Q: What are the starting molecules, and how do they sit together?

A: The target is ferrous iron transport protein A from a Lentisphaerota bacterium, or possibly one domain of it: MEKVLTGSEMTLADLPIGMKAVIVGMTDAMRGRKKFADAGMVAGTELAMEGHAPFGSLLRVRVMDSSLTLHKNDGANILVKAY

The binder is a nanobody, numbered sequentially along its chain: QVQLQESGGGLVQAGGSLRLSCAASGNTDNIRAMGWYRQAPGKERELVASITISGDTEYADSVKGRFTISRDNAKNTVYLQMNSLKPEDTAVYYCAALVLLYRSPDGGSELYREYWGQGTQVTVSS

Folding the sequences together gives this model.
């Protein structure tokens, strides 16, 4: 389990609502990497956790100008550093 | 890119009804769900009702039995019929659409872009 401190690495799925983070990378299990990258989800990109969406296990995040919704499983494969 | 246009908001007395409409235009082929959210002053934006392309609906507990979401199958338009309105329903109502960007064959990985309208004010006076 990753630590939850300012500057610590964790998965996007574990990032508390209202917090911001920078994407560090993705695990080898990540699928659809090109589609996620096309949407702006690449190492170095800032994001904000805005909540959980009502349809199933979806996470709502803001990346640049876009509101994106992704499966919790995808969020568990995206490594972030909170700040 | 998808554009959403809300209409039908306004001022109504408690106990009254309003019907909101939201029309989607642009690249609408991959819209998988549309819905209504609302935000009252000092509160977080909350889901009111949603409908998927397959017709599945979801409602906030506070509106069940009073609000009905529906979709025009021939158009990318959704409606929110709001009956028995209360002052607590006063808020800006936003239309939203989820557009599929990626889904794995088993459905275990999904990515959507959310599009939002500019909102329409609903004010319910006592």
């Amino acid at each position: 389990m990753e630590k939850v401190l300012t500057g610590s690495e964790m998965t996007l799925a574990d990032l508390p609502i209202g917090m911001k983070a920078v994407i560090v990378g993705m695990t080898d299990a990540m699928r659809g990497r090109k589609k996620f990258a096309d949407a702006g989800m690449v190492a170095g990109t800032e994001l904000a956790m805005e909540g959980h969406a009502p349809f199933g296990s979806l996470l709502r995040v803001r990346v640049m100008d876009s509101s994106l919704t992704l499966h919790k499983n995808d969020g568990a494969n995206i490594l972030v550093k909170a700040y | 890119q998808v554009q959403l246009q809300e209409s039908g908001g306004g001022l109504v007395q408690a106990g009254g009804s309003l019907r909101l409409s939201c029309a989607a235009s642009g690249n609408t082929d991959n819209i998988r769900a549309m819905g209504w959210y609302r935000q009252a002053p000092g509160k977080e934006r909350e889901l009111v009702a949603s409908i998927t392309i397959s017709g599945d609906t979801e409602y906030a507990d506070s509106v069940k039995g009073r609000f009905t979401i529906s979709r025009d199958n021939a158009k990318n338009t959704v409606y929110l019929q709001m009956n028995s309105l209360k002052p607590e329903d006063t808020a800006v109502y936003y239309c939203a659409a989820l557009v599929l960007l990626y889904r794995s064959p088993d459905g275990g990985s999904e990515l959507y872009r959310e599009y939002w309208g500019q909102g329409t004010q609903v004010t319910v006076s006592s």

Every structure and binding outcome here is a prediction, with no experimental affinity data behind it. The binder's CDR3 loop runs along a target strand, pairing backbones with Ser67, Thr69 and His71, and forms salt bridges with the target's Arg31 and Arg60. CDR1, CDR2 and framework residues meet the target loop bearing Pro54 and Phe55. Each mutant is compared with the reference, the best design so far.

Q: The first mutant has arginine in place of Glu110, histidine in place of Leu111 and valine in place of Tyr112. What do the original residues touch?

A: Glu110 and Tyr112 pair backbones with the target's His71 and Thr69, while Leu111 rests against its Phe36. Predicted affinity decreases sharply, and no reliable binding arrangement emerges. Changing three neighbors may unsettle the strand pairing.

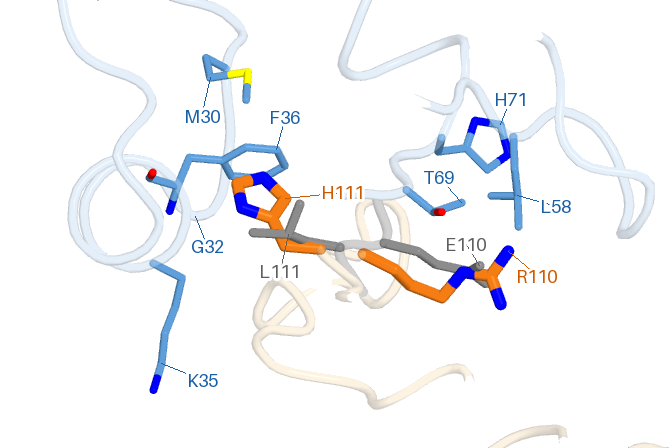
Arginine and histidine in place of Glu110 and Leu111, overlaid on the reference pose near target Phe36 and His71, with old side chains gray, new ones orange and target residues blue. Here and below, any dashes link polar atoms that lie close in one sampled model; the text goes by what most predictions agree on, which may be fewer bonds.

Q: What about proline in place of Tyr102 and alanine in place of Gly108?

A: Tyr102 lies against the target's Arg31, Gly32, Lys35 and Phe36; Gly108 only grazes its Arg31, His71 and Asn73. This mutant is far inferior by the score, with no dependable placement. Lost aromatic packing or a stiffer loop could be responsible.

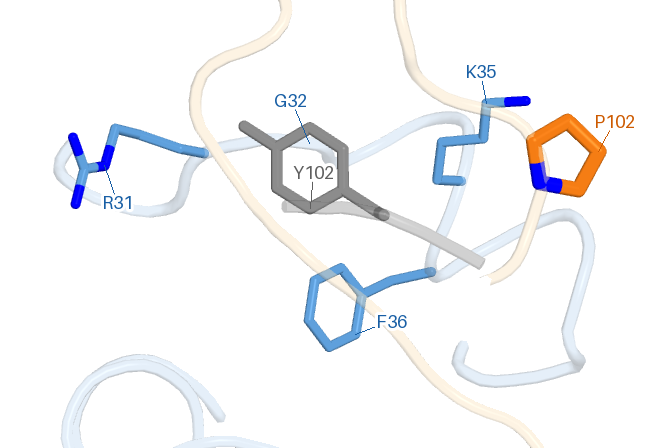
Proline in place of Tyr102, overlaid on the reference pose beside target Arg31, Gly32, Lys35 and Phe36.

Q: And arginine in place of Ala33, tyrosine in place of Leu101 and glutamine in place of Gly107?

A: Ala33 touches the target's Phe55, Leu101 brushes its Lys35, Ala39 and Leu68, and Gly107 skims its His71. Predicted affinity decreases greatly, and the complex is left uncertain. All three swaps add bulk, so crowding is plausible.

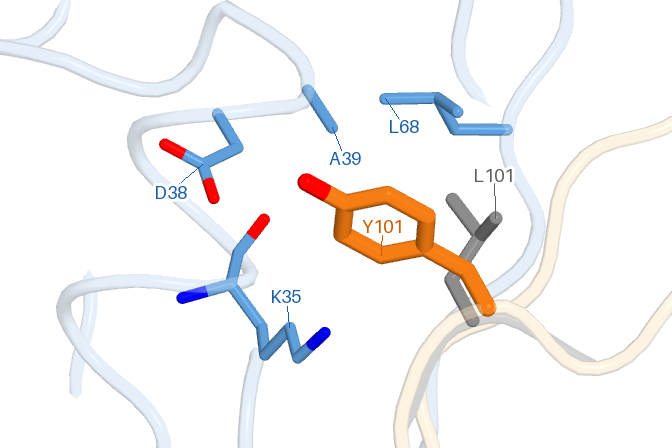
Tyrosine in place of Leu101, overlaid on the reference pose near target Lys35, Ala39 and Leu68.

Q: How does isoleucine in place of Ala33 fare alone?

A: Alanine offers the target's Phe55 just a methyl group. The mutant is superior by the score and becomes the reference. Ile33 keeps that contact, probably covering the ring better with its larger nonpolar side chain. Elsewhere, the binder's Glu58 gains contact with target Pro54, and Gly108 gains a backbone hydrogen bond to target Asn73.

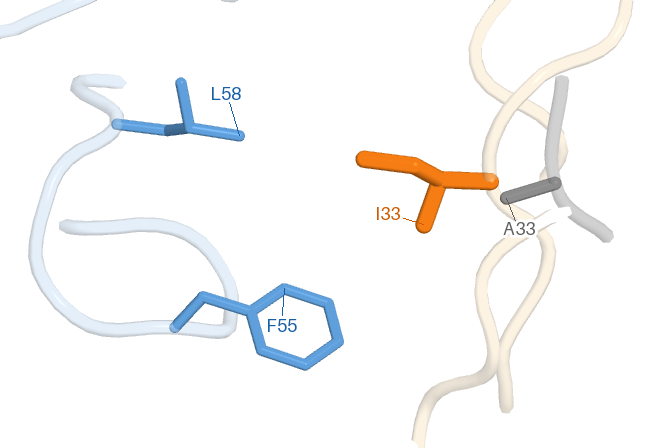
Isoleucine in place of Ala33, with target Phe55 and Leu58.

Q: What happens with arginine in place of Tyr102?

A: The tyrosine ring sits against the target's Arg31, Gly32, Lys35 and Phe36. Predicted affinity decreases steeply, and no trustworthy pose remains. This lone swap shows that the position matters: arginine likely fits the ring's space poorly and brings positive charge to an already positive patch.

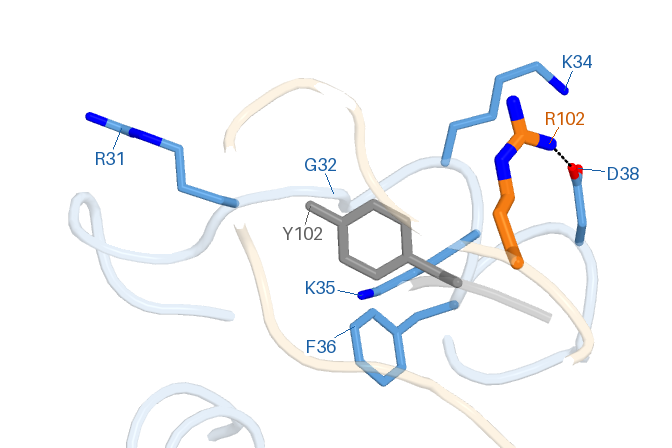
Arginine in place of Tyr102, near target Arg31, Lys35 and Phe36.

Q: What of leucine in place of Ser104 and tyrosine in place of Arg113?

A: Ser104 hardly reaches the target's Arg31, and Arg113 leans on its Leu68. The pair is inferior by the score. Leu104 now meets Arg31, Tyr113 retains Leu68, and Tyr102 gains a hydrogen bond to the backbone of target Gly32. Glu114 loses its bond to target Thr69, which may contribute, though the contacts leave the cause unclear.

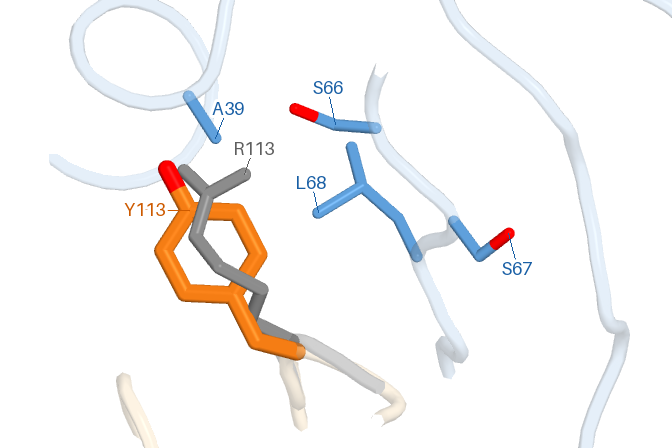
Tyrosine in place of Arg113, near target Ser66, Ser67 and Leu68.

Q: Suppose there is leucine in place of Ser50, alanine in place of Tyr102 and serine in place of Tyr112?

A: Ser50 touches the target's Pro54, Tyr102 covers its Arg31 and Phe36 patch, and Tyr112 lies against its Leu58 and Thr69. A large decrease in predicted affinity follows, without a credible pose. Removing two rings probably strips away much of the packing, although Leu50 could also interfere.

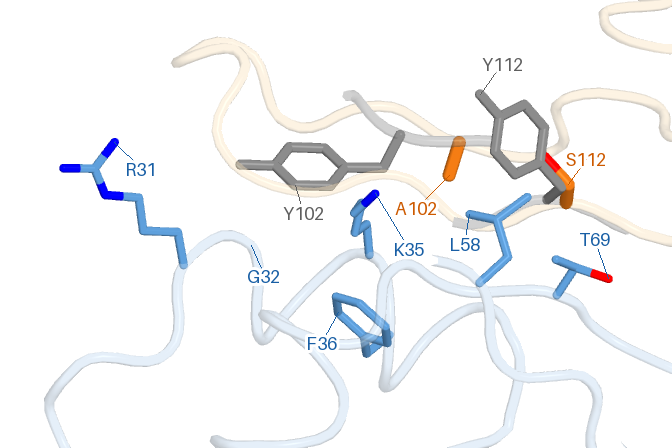
Alanine and serine in place of Tyr102 and Tyr112, near target Lys35, Phe36, Leu58 and Thr69.

Q: How about threonine in place of Ser104 and glutamine in place of Glu114?

A: Ser104 grazes the target's Arg31; Glu114 forms a salt bridge with its Arg60 and hydrogen bonds with Ser67 and Thr69. Predicted affinity increases, and both swaps enter the reference. Thr104 rests against Arg31, while Gln114 gives up the salt bridge but keeps the hydrogen bonds. Tyr102 now bonds to the target's Gly32 backbone, and Trp116 to its Ser67. These gains apparently outweigh the lost charge pair, though neither swap can be credited alone.

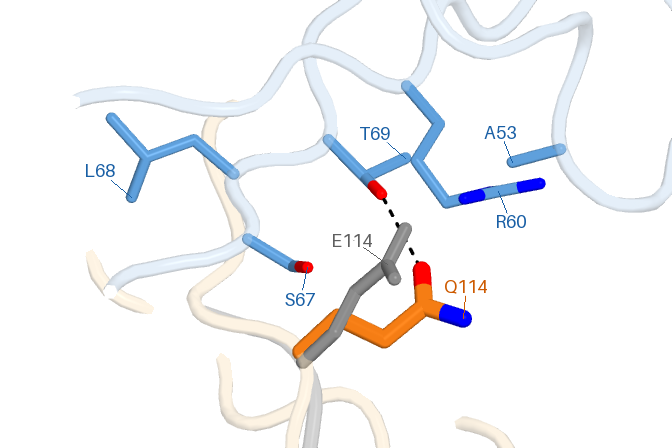
Glutamine in place of Glu114, near target Arg60, Ser67 and Thr69.

Q: What comes of tyrosine in place of Glu58 and serine in place of Gly107?

A: The binder's Glu58 lies against target Pro54 and Phe55 and hydrogen bonds to the Phe55 backbone; Gly107 brushes target His71. By the score the mutant is much inferior, and its placement is unreliable. Losing that bond or the glycine's flexibility might explain it.

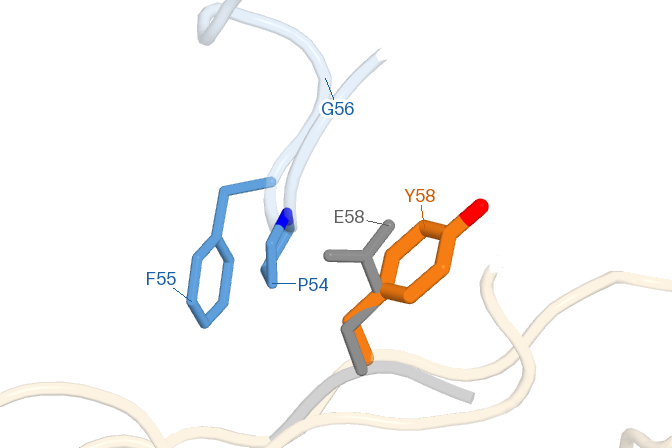
Tyrosine in place of Glu58, beside target Pro54, Phe55 and Gly56.

Q: And methionine in place of Thr52 with tyrosine in place of Gln114?

A: Thr52 touches the target's Phe55, and Gln114 bonds to its Ser67 and Thr69. Predicted affinity decreases markedly. Met52 still meets Phe55, and Tyr114 keeps the backbone pairing while spreading over target Arg60, Ser67, Leu68 and Thr69. However, the Thr69 hydrogen bond goes, as do Trp116's contacts with Arg60 and Ser67. The ring may be displacing useful interactions.

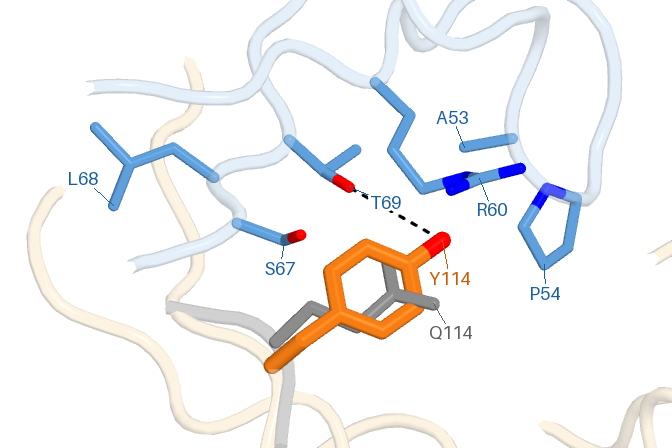
Tyrosine in place of Gln114, near target Arg60, Ser67, Leu68 and Thr69.

Q: What about alanine in place of Glu110, tyrosine in place of Leu111 and glycine in place of Tyr112?

A: These residues follow the target's His71 and Thr69 and touch its Phe36, Leu58 and Asp74. The result is far inferior by the score, with no convincing complex. Backbone bonds probably need support from suitable side chains, and glycine tends to destabilize strands.

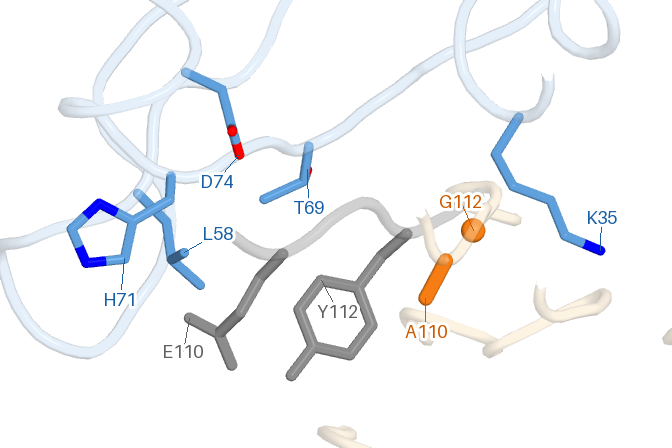
Alanine and glycine in place of Glu110 and Tyr112, overlaid on the reference pose near target Leu58, Thr69 and His71.

Q: What does isoleucine in place of Leu101 do?

A: Leu101 has only glancing contact with the target's Lys35, Ala39 and Leu68. Predicted affinity is essentially unchanged, so the reference stays. Ile101 settles against Lys35 while Tyr112 loses contact with target Leu58, perhaps an even trade.

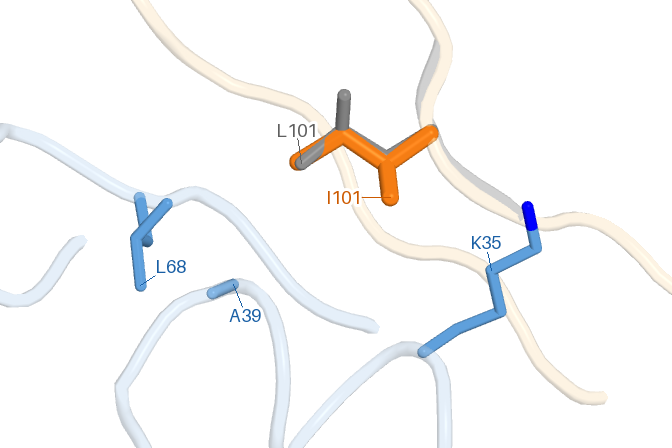
Isoleucine in place of Leu101, near target Lys35, Ala39 and Leu68.

Q: Then serine in place of Ile53, asparagine in place of Leu98 and lysine in place of Leu101?

A: Ile53 has no lasting target contact, Leu98 touches the target's Thr69, and Leu101 skims its Lys35, Ala39 and Leu68. This mutant is superior by the score, and all three swaps carry forward. Asn98 hydrogen bonds to Thr69, while Ser53 stays clear and Lys101 only brushes Lys35. Tyr37, Leu47 and Glu110 gain contacts with target Arg60, Ala53 and Leu58 respectively, though Tyr112's packing and Gln114's hydrogen bond at Thr69 are lost. A polar partner may suit Thr69's hydroxyl, but no mutant isolates that effect.

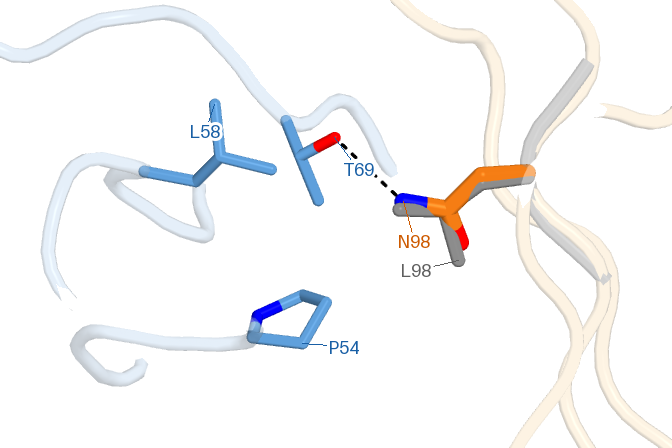
Asparagine in place of Leu98, near target Pro54, Leu58 and Thr69.

Q: How do serine in place of Thr104 and threonine in place of Ser109 fare?

A: Thr104 rests on the target's Arg31, and Ser109 hydrogen bonds to its Asp74. Predicted affinity decreases substantially. Thr109 keeps that bond and adds contacts with target Arg31 and Phe36, but Ser104 has no stable contact. Tyr102 loses Arg31, Phe36 and its bond to Gly32, suggesting that the pair dislodges the tyrosine.

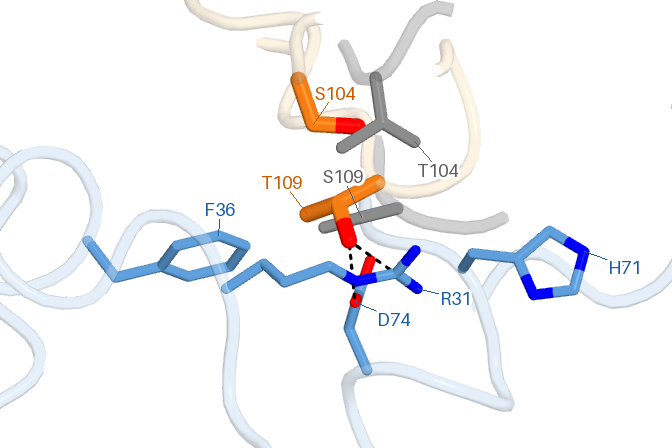
Threonine in place of Ser109 and serine in place of Thr104, near target Arg31, Phe36 and Asp74.

Q: What about tyrosine in place of Glu58 by itself?

A: The glutamate touches the target's Pro54 and Phe55 and bonds to the Phe55 backbone. The mutant proves far inferior by the score. Tyr58 retains only packing with Phe55, while Tyr37, Leu47 and Ser50 lose contacts with target Arg60, Ala53 and Phe55. The ring likely shifts this side of the interface, which could also account for the earlier Tyr58 result.

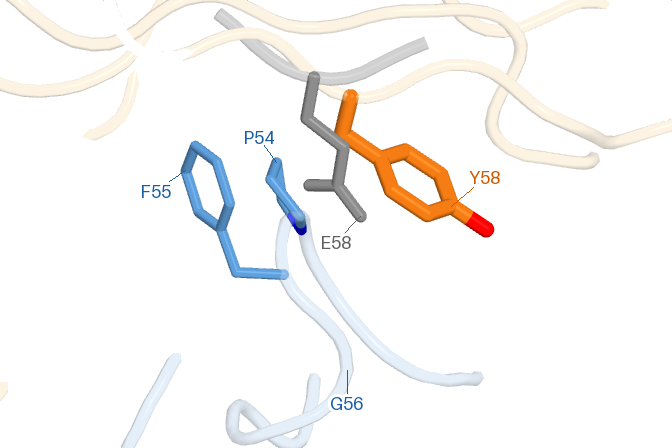
Tyrosine in place of Glu58, with target Pro54, Phe55 and Gly56.

Q: And isoleucine in place of Tyr102 with glutamate in place of Ser109?

A: Tyr102 spans the target's Arg31, Gly32, Lys35 and Phe36, and Ser109 bonds to its Asp74. Predicted affinity decreases heavily, and no pose can be trusted. Isoleucine lacks tyrosine's ring and hydroxyl, and glutamate may repel Asp74.

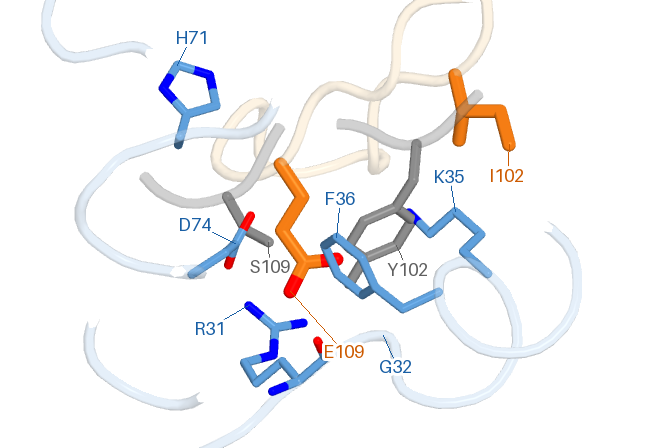
Isoleucine and glutamate in place of Tyr102 and Ser109, near target Arg31, Phe36 and Asp74.

Q: Which design is best overall?

A: The reference carrying Ile33, Ser53, Asn98, Lys101, Thr104 and Gln114 is far superior to the start by the score, and its predicted interface is confident: QVQLQESGGGLVQAGGSLRLSCAASGNTDNIRIMGWYRQAPGKERELVASITSSGDTEYADSVKGRFTISRDNAKNTVYLQMNSLKPEDTAVYYCAANVLKYRTPDGGSELYRQYWGQGTQVTVSS

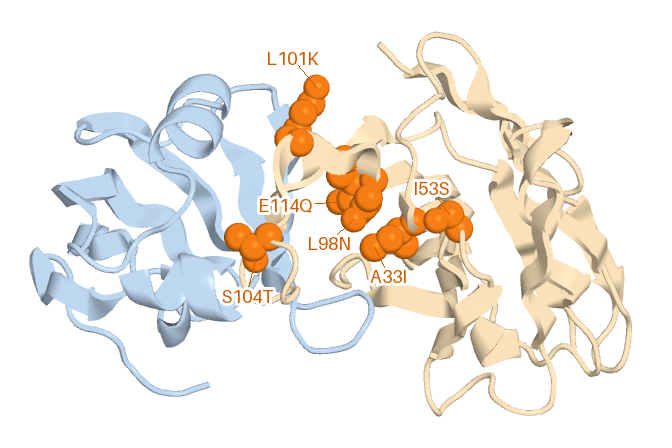
The final complex, with the target pale blue, the binder pale orange and side chains that differ from the start as orange spheres.

Q: What does this target want from a binder?

A: The predictions favor tyrosine at binder position 102, against the target's Arg31, Gly32, Lys35 and Phe36. They favor keeping Glu110, Leu111 and Tyr112 together, with backbone pairing along the target strand continued by Gln114. At the target's Pro54 and Phe55, they favor nonpolar Ile33 and hydrogen-bonding Glu58. Small polar residues appear suitable elsewhere, Asn98 at target Thr69, Thr104 at Arg31 and Ser109 at Asp74, though these were changed only in combinations.

The predictions argue against replacing Tyr102, putting tyrosine at binder position 58 or rewriting positions 110 to 112 at once. More tentatively, they discourage a ring at 114 and enlarging Gly107 or Gly108. New contacts are favored mainly when the neighboring ones survive.